# A nanobody against a TusA family sulfurtransferase

Our target is a TusA family sulfurtransferase from Oceanospirillales: MQTNIKQDIIDASGLACPLPLLKVKQWLARAEPGARLRVIADDPGSARDIPRFLAASPHQLLRETRTDNIWVGEIEAGQ

Our starting binder is a nanobody: QVQLVESGGGLVQAGGSLRLSCAVSGRTSNIADAGWFRQAPGKEREFVATILWDRGIPLYADSVKGRFTISRDTAKNMVFLQMNSLKIEDTALYYCAVFLRDPRGEPGTYSSTIYWGQGTQVTVSS

The predicted pose of the binder on its target:
């Protein structure tokens, strides 16, 4: 058991499109391959736009869910 | 600074159900997420489910979607995993985890540190 394992989190709640995607892109630009990010977004576009961006990228969307207007995703950085 | 105690594991036949509980104590004011992970013999610890602490929104591994339900009680600092339709492949040591918030420089962005319980054994037989 290790207490210093980390996962980065972007809580983009309340941010308007396209700010949640821009924060994800900025994080990915500096991430090492294999780094993990959890994203929370509640704007109308992020549930479509973030998965669409990732699908065209070397990065992976590991899992996602949408409850009411809140999208939550977990991303792994690629090369 | 936090202590996690799992319970509810045991031996069950395939198709059966179990409910795991996890009591979280200590410095609990910064919980961002809580979750369950599992480790089968000879394998790496793998994600099962998490739940956003304040909003109650769950995420599941594909292998357990539709069969497992995570929930939490923020007043009692408890995390639960209802496991239905259990399969032999679900046999593992199940760990409760909490993700404590560790603020970073940008607003809305933070790292979290994971704290683990000791694990509770779930064994599914045919």
């Amino acid at each position: 058991m290790q207490t210093n394992i980390k996962q980065d989190i972007i809580d983009a709640s309340g941010l308007a499109c396209p700010l949640p995607l821009l924060k994800v892109k900025q994080w990915l630009a500096r991430a090492e391959p294999g780094a993990r990010l959890r994203v929370i977004a509640d704007d109308p576009g992020s549930a479509r736009d973030i998965p669409r961006f990732l699908a065209a990228s070397p990065h992976q969307l590991l899992r996602e869910t949408r409850t009411d207007n809140i999208w939550v995703g977990e991303i792994e950085a690629g090369q | 600074q936090v202590q996690l105690v799992e319970s509810g594991g045991g031996l069950v036949q395939a198709g059966g159900s179990l409910r795991l509980s996890c009591a979280v104590s200590g410095r609990t004011s910064n919980i961002a997420d809580a979750g369950w992970f599992r480790q089968a013999p000879g394998k790496e610890r793998e994600f099962v489910a998490t739940i956003l602490w304040d909003r109650g929104i769950p995420l599941y591994a594909d292998s357990v979607k539709g069969r497992f339900t995570i929930s939490r009680d923020t007043a009692k600092n408890m995390v639960f995993l209802q496991m239905n339709s259990l399969k032999i492949e679900d046999t593992a040591l199940y760990y409760c985890a909490v993700f404590l918030r560790d603020p970073r420089g940008e607003p809305g962005t933070y790292s979290s540190t994971i704290y683990w319980g000791q694990g509770t054994q779930v064994t599914v037989s045919s």

The site is mostly β-strand. In the starting model, the binder's CDR3 runs alongside the target's Gln7 to Asp11, pairing backbone to backbone. CDR1 reaches the target's Arg38, while CDR2 covers a patch that includes the target's Ile40, Ile70 and Val72. Numbering is sequential along each chain, with no antibody scheme, and replacements are always in the binder.

Every structure and binding effect here is computed, and none is measured.

1. Asp33→Ser/Leu52→Ile: probably a better binder, by prediction. In CDR1, position 33 trades a salt bridge with the target's Arg38 for a hydrogen bond. In CDR2, Leu52 rests on the target's Ile40, whereas isoleucine also reaches Val72, so its branching may suit this hydrophobic patch. Elsewhere, the binder picks up the target's Asn4, Gln7 and Glu74 and gives up contacts at Met1 and Thr3. We cannot divide the credit, and both replacements go into what we will call the current lead.

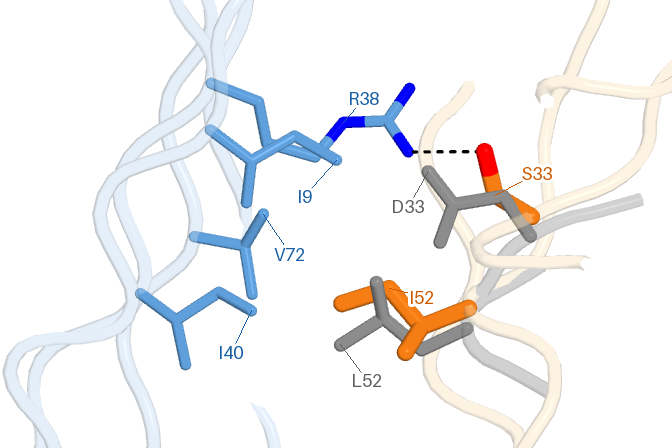
Leu52→Ile and Asp33→Ser beside the target's Arg38, Ile40 and Val72, with old side chains gray, new ones orange and target residues blue. Throughout, dashed lines are the polar contacts of just the one model drawn; the discussion ignores those that don't recur across predictions.

2. Relative to the current lead, Thr109→Ser/Tyr115→Trp gives an equivalent predicted binder. Both positions are in CDR3. Serine, like threonine, only grazes the target's Ile9 and Ile10, and position 115 swaps a faint touch on the target's Asn4 for one on Gln2. Little seems to be at stake, and the lead stays.

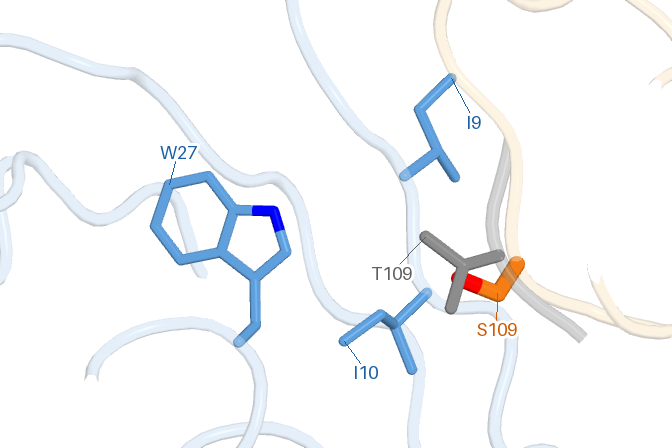
Thr109→Ser near the target's Ile9, Ile10 and Trp27.

3. The predicted interface for Ser33→Gly/Tyr110→His is far worse than that of the current lead. The mutant cannot be placed reliably on the target. Glycine has no hydroxyl to offer the target's Arg38. Tyr110, in CDR3, both pairs with the backbone of the target's Ile9 and lies against its side chain, and a smaller, more polar histidine may cover it less well. We keep neither.

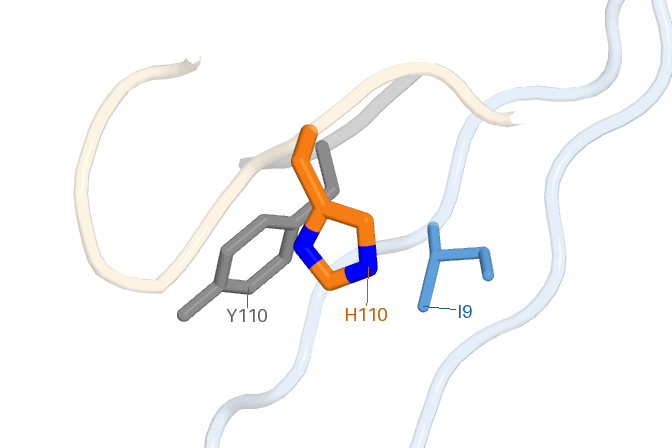
Tyr110→His at the target's Ile9.

4. With Arg101→Tyr/Thr109→Ile, predicted binding deteriorates sharply. No dependable complex emerges, and the old contacts do not tell us why: Arg101, in CDR3, has no steady partner on the target, and Thr109 just brushes the target's Ile9 and Ile10. The lead is unchanged.

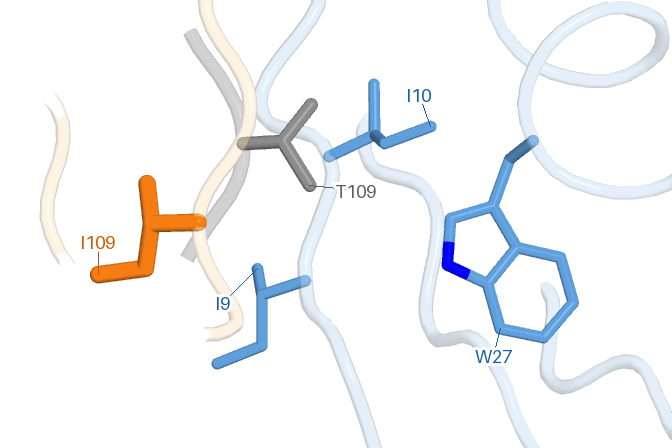
Thr109→Ile near the target's Ile9, Ile10 and Trp27.

5. Ile52→Leu/Ser112→Ala: likely a better binder in the model. Ser112, in CDR3, bonds to the backbone of the target's Gln7 through both its own backbone and its hydroxyl. Alanine keeps the backbone bond, so the hydroxyl appears dispensable. Leucine at 52 holds the target's Ile40 but lets go of Val72, and contacts with the target's Asn4 and Glu74 also disappear. These losses do not explain the gain, though alanine may simply sit well in the paired strand. Both replacements enter the lead.

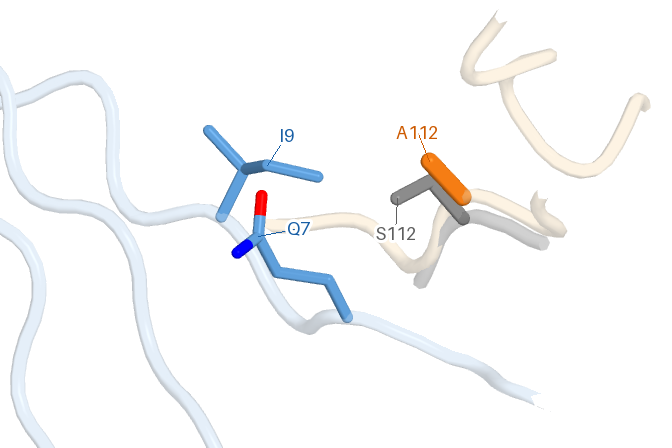
Ser112→Ala beside the target's Gln7 and Ile9.

6. Against the current lead, Thr50→Lys/Tyr110→Leu/Ser111→Asn/Ala112→Gly makes a much poorer predicted binder. Its position on the target is uncertain. Thr50, in CDR2, hydrogen-bonds to the target's Arg38, so lysine would bring like charges together. The other replacements alter consecutive CDR3 residues that hold the target's Ile9, Asp8 and Gln7, and glycine could loosen that strand. We cannot single out a cause, and we drop the set.

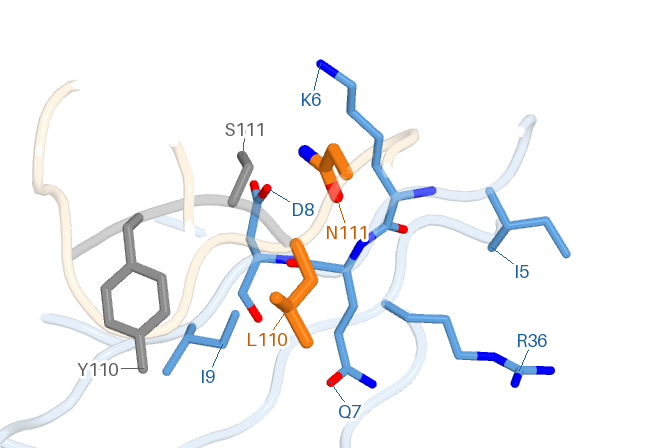
Tyr110→Leu and Ser111→Asn, laid onto the earlier design's pose, along the target's Ile5 to Ile9 and near Arg36.

7. For Arg55→Asn/Thr109→Ile/Ala112→Ser/Ile114→Glu, the modelled interface falls far below the current lead's. We get no trustworthy arrangement of the chains. Arg55, in CDR2, forms a salt bridge with the target's Asp11 and a hydrogen bond with Ser13, and neutral asparagine cannot supply that bridge. Glutamate puts a charge where Ile114, in CDR3, lies against the target's Ile5. These are plausible costs, though we cannot separate them from the changes at 109 and 112. The lead stands.

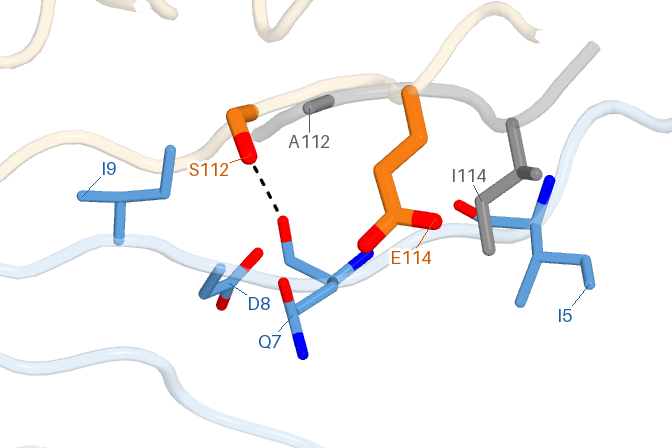
Ala112→Ser and Ile114→Glu beside the target's Ile5, Gln7, Asp8 and Ile9.

8. After Ser33→Asp/Thr109→Ile, computed binding deteriorates. Aspartate restores the salt bridge with the target's Arg38, while the binder's Thr50 loses its hydrogen bond to that arginine. Ile109 now settles against the target's Ile10. So a mutant can add a salt bridge and a hydrophobic contact and still fall behind. Together with the first mutant, this hints that serine suits position 33 better, although neither tests it alone. We keep the lead.

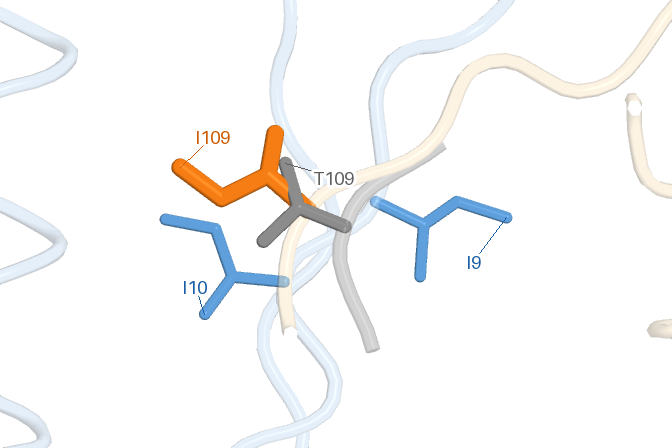
Thr109→Ile at the target's Ile9 and Ile10.

9. Leu52→Met/Ile57→Arg/Leu59→Lys/Gly108→Tyr: probably a far worse binder, as computed. The model finds no convincing fit. In the lead, CDR2 sets Leu52 on the target's Ile40, Ile57 on Thr67 and Ile70, and Leu59 on Val72 and Arg63 to Thr65. Positive charges at 57 and 59 seem ill suited to that packing. Tyrosine also adds bulk where Gly108, in CDR3, pairs with the backbone of the target's Asp11. Nothing is carried forward.

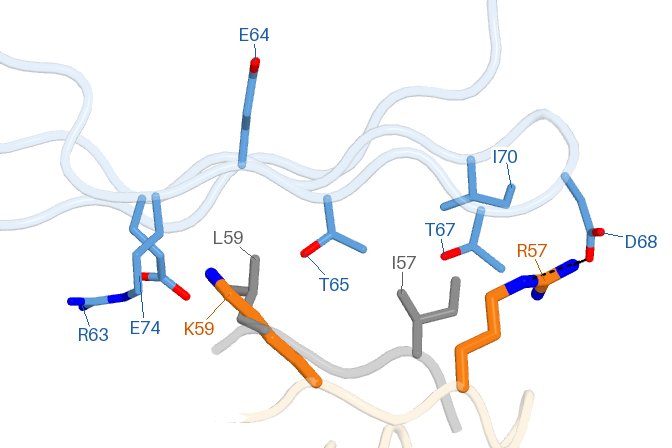
Leu59→Lys and Ile57→Arg near the target's Arg63, Glu64, Thr65, Thr67, Ile70 and Glu74.

10. Compared with the current lead, Pro58→Val/Ser111→Asn yields a binder of about equal predicted strength. Position 58, in CDR2, skims the target's Thr65 either way. Asparagine at 111 keeps the hydrogen bond to the target's Asp8, suggesting room for more than one small donor. The binder's Thr50 loses its bond to the target's Arg38 with no evident net cost. The lead stays.

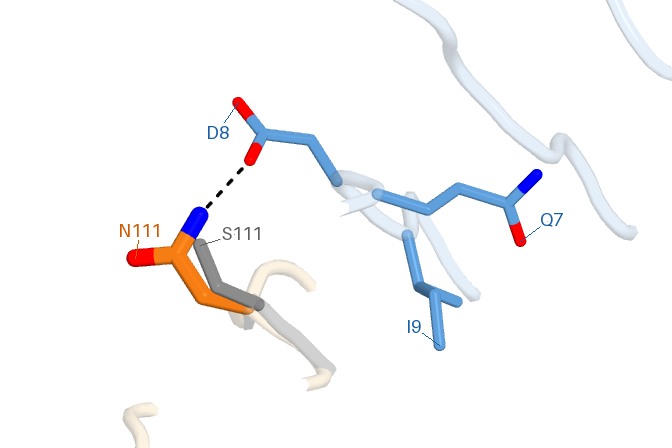
Ser111→Asn beside the target's Gln7, Asp8 and Ile9.

11. The computed interface for Leu52→Tyr/Arg55→Tyr is much worse than the current lead's. Both rings lie on the target's Ile40, and Tyr55 keeps the hydrogen bond to the target's Ser13, but the salt bridge to Asp11 is gone. The binder's residues 57 to 59 also rearrange their contacts around the target's Thr65 and Thr67. Lost charge pairing and crowding may both contribute, and we discard the pair.

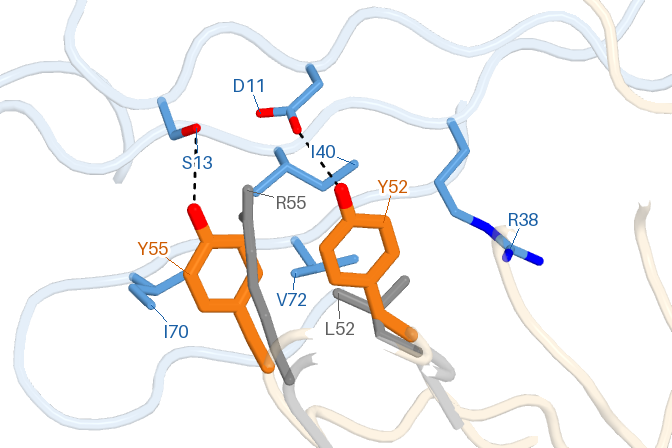
Arg55→Tyr and Leu52→Tyr among the target's Asp11, Ser13, Arg38, Ile40, Ile70 and Val72.

12. With Leu52→Tyr/Thr109→Ile, expected binding deteriorates. Tyr52 reaches the target's Ile40 and Val72, and the backbone of the binder's Pro58 bonds to the target's Thr65, as in the previous mutant. Ile109 only grazes the target's Ile9, Ile10 and Lys23. The ring may be nudging CDR2 out of place. The smaller drop here, with the binder's Arg55 intact, suggests that the arginine matters. The lead is retained.

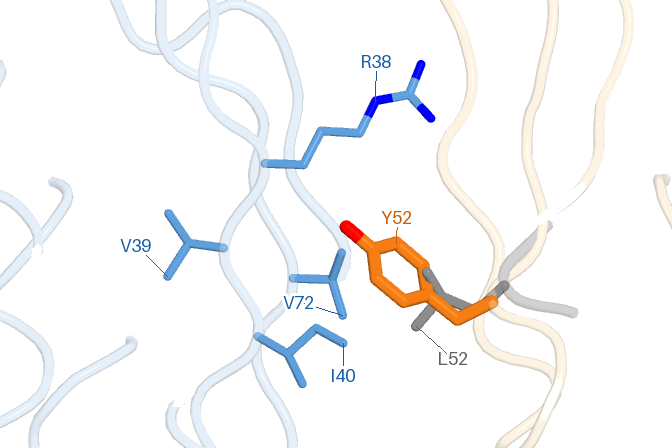
Leu52→Tyr against the target's Arg38, Val39, Ile40 and Val72.

13. Phe99→Tyr/Asp102→Glu/Gly108→Asn/Thr109→Ile: probably a better binder, the model says. All are in CDR3. Tyr99 stays on the target's Gln7. Asp102 hardly reaches the target's Lys6, but the longer glutamate lies against it and forms a salt bridge. Asn108 keeps the backbone bond to the target's Asp11 and adds packing there, while Ile109 rests on the target's Ile10. The gain may come from side chains reinforcing the strand pairing. Ile109 has also appeared in poorer mutants, so we credit the set, which joins the lead whole.

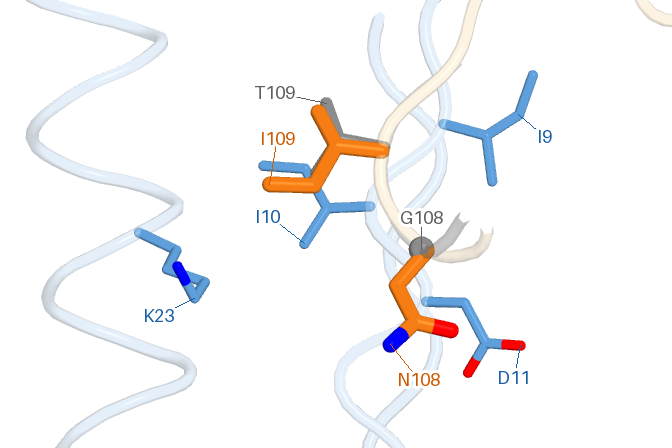
Gly108→Asn and Thr109→Ile beside the target's Ile9, Ile10, Asp11 and Lys23.

14. Relative to the current lead, Ser29→Asp/Leu52→Ile makes a better predicted binder. Position 29, in CDR1, has no steady target contact before or after. Isoleucine at 52 extends the packing from the target's Ile40 to Arg38 and Val72, while the binder's Thr50 loses its bond to that arginine. Broader packing is a plausible reason, but the reverse replacement was part of the gain in mutant 5, so any preference may depend on context. We carry both forward.

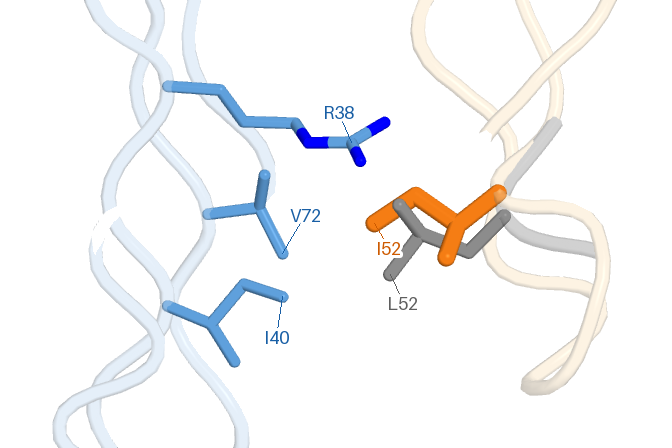
Leu52→Ile against the target's Arg38, Ile40 and Val72.

15. The modelled interface for Asn30→Ser/Tyr99→Phe is likely equal to the current lead's. Position 30, in CDR1, makes no lasting contact with either side chain. Both rings at 99 lie on the target's Gln7, so the tyrosine hydroxyl seems to add little. The lead remains.

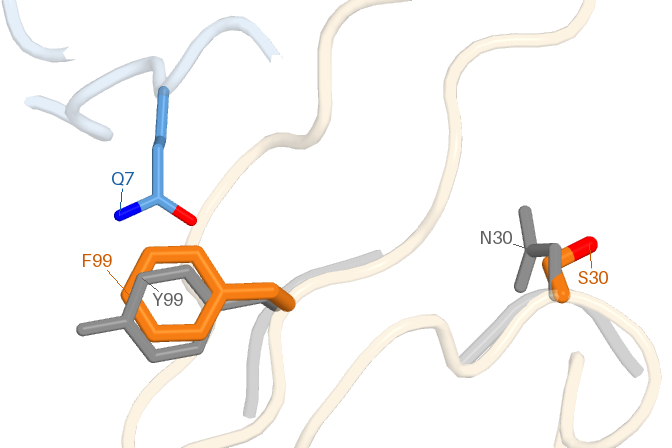
Tyr99→Phe and Asn30→Ser, with the target's Gln7.

16. After Ile57→Arg/Tyr99→Ser/Ser111→Thr/Ile114→Leu, predicted binding deteriorates greatly. The complex cannot be modelled with confidence. Arginine again brings charge to position 57, where isoleucine covers the target's Ile70 and Val72, and serine removes the ring from the target's Gln7. The milder changes at 111 and 114, facing the target's Asp8 and Ile5, may contribute too. We keep none.

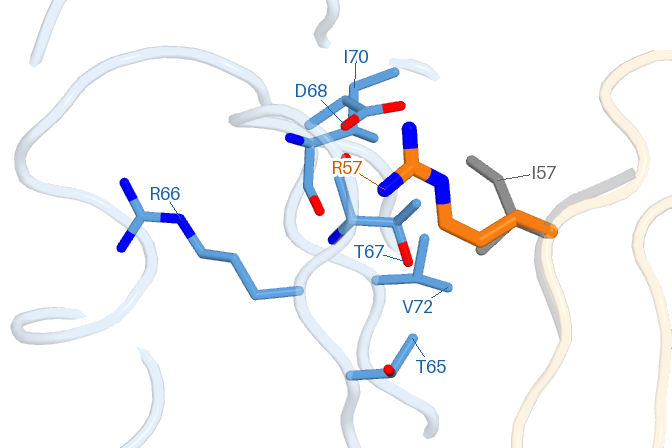
Ile57→Arg, laid onto the earlier design's pose, near the target's Thr65 to Asp68, Ile70 and Val72.

17. Tyr110→Trp/Ile114→Thr: probably a worse binder, by prediction. Both backbone pairings survive, but tryptophan no longer packs against the target's Ile9. Threonine still touches the target's Ile5 and adds a hydrogen bond to its backbone. The binder's Glu102 leaves the target's Lys6, and its Asn108 trades packing on the target's Asp11 for a hydrogen bond. New salt bridges, from binder Arg104 to target Asp8 and binder Glu106 to target Arg30, apparently do not compensate. The lead holds.

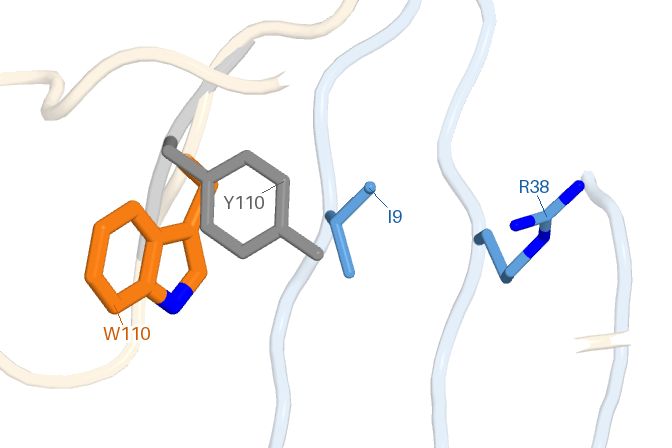
Tyr110→Trp near the target's Ile9 and Arg38.

The best design overall is mutant 14, which has a confidently modelled interface and is predicted to bind far better than the start. It carries Ser29→Asp/Asp33→Ser/Leu52→Ile/Phe99→Tyr/Asp102→Glu/Gly108→Asn/Thr109→Ile/Ser112→Ala.

Here is its sequence: QVQLVESGGGLVQAGGSLRLSCAVSGRTDNIASAGWFRQAPGKEREFVATIIWDRGIPLYADSVKGRFTISRDTAKNMVFLQMNSLKIEDTALYYCAVYLREPRGEPNIYSATIYWGQGTQVTVSS

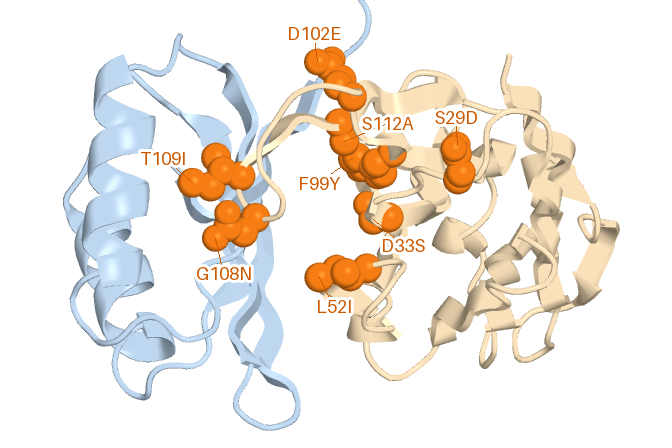
The whole final complex, with the target pale blue, the binder pale orange and side chains that differ from the start as orange spheres.

So what does this target want? Our replacements come in groups, so these preferences are inferences. The predictions favor a CDR3 strand whose backbone, at 108, 110, 112 and 114, pairs with the target's Asp11, Ile9, Gln7 and Ile5. Along it, they favor Asn108 on the target's Asp11, Ile109 on Ile10, Tyr110 on Ile9 and Ile114 on Ile5, with a small Ala112 and serine or asparagine at 111 for the target's Asp8. Nearby, they favor an aromatic ring at 99 on the target's Gln7 and a glutamate at 102 that reaches its Lys6.

On the other side of the interface, they favor branched aliphatic residues at 52, 57 and 59 over the target's Ile40, Ile70 and Val72, with Arg55 for the target's Asp11 and Ser33 for its Arg38. They argue against tyrosine at 52, positive charge at 50, 57 or 59, and giving up the binder's Arg55 or Tyr110. They also warn against accepting lost packing in exchange for extra salt bridges.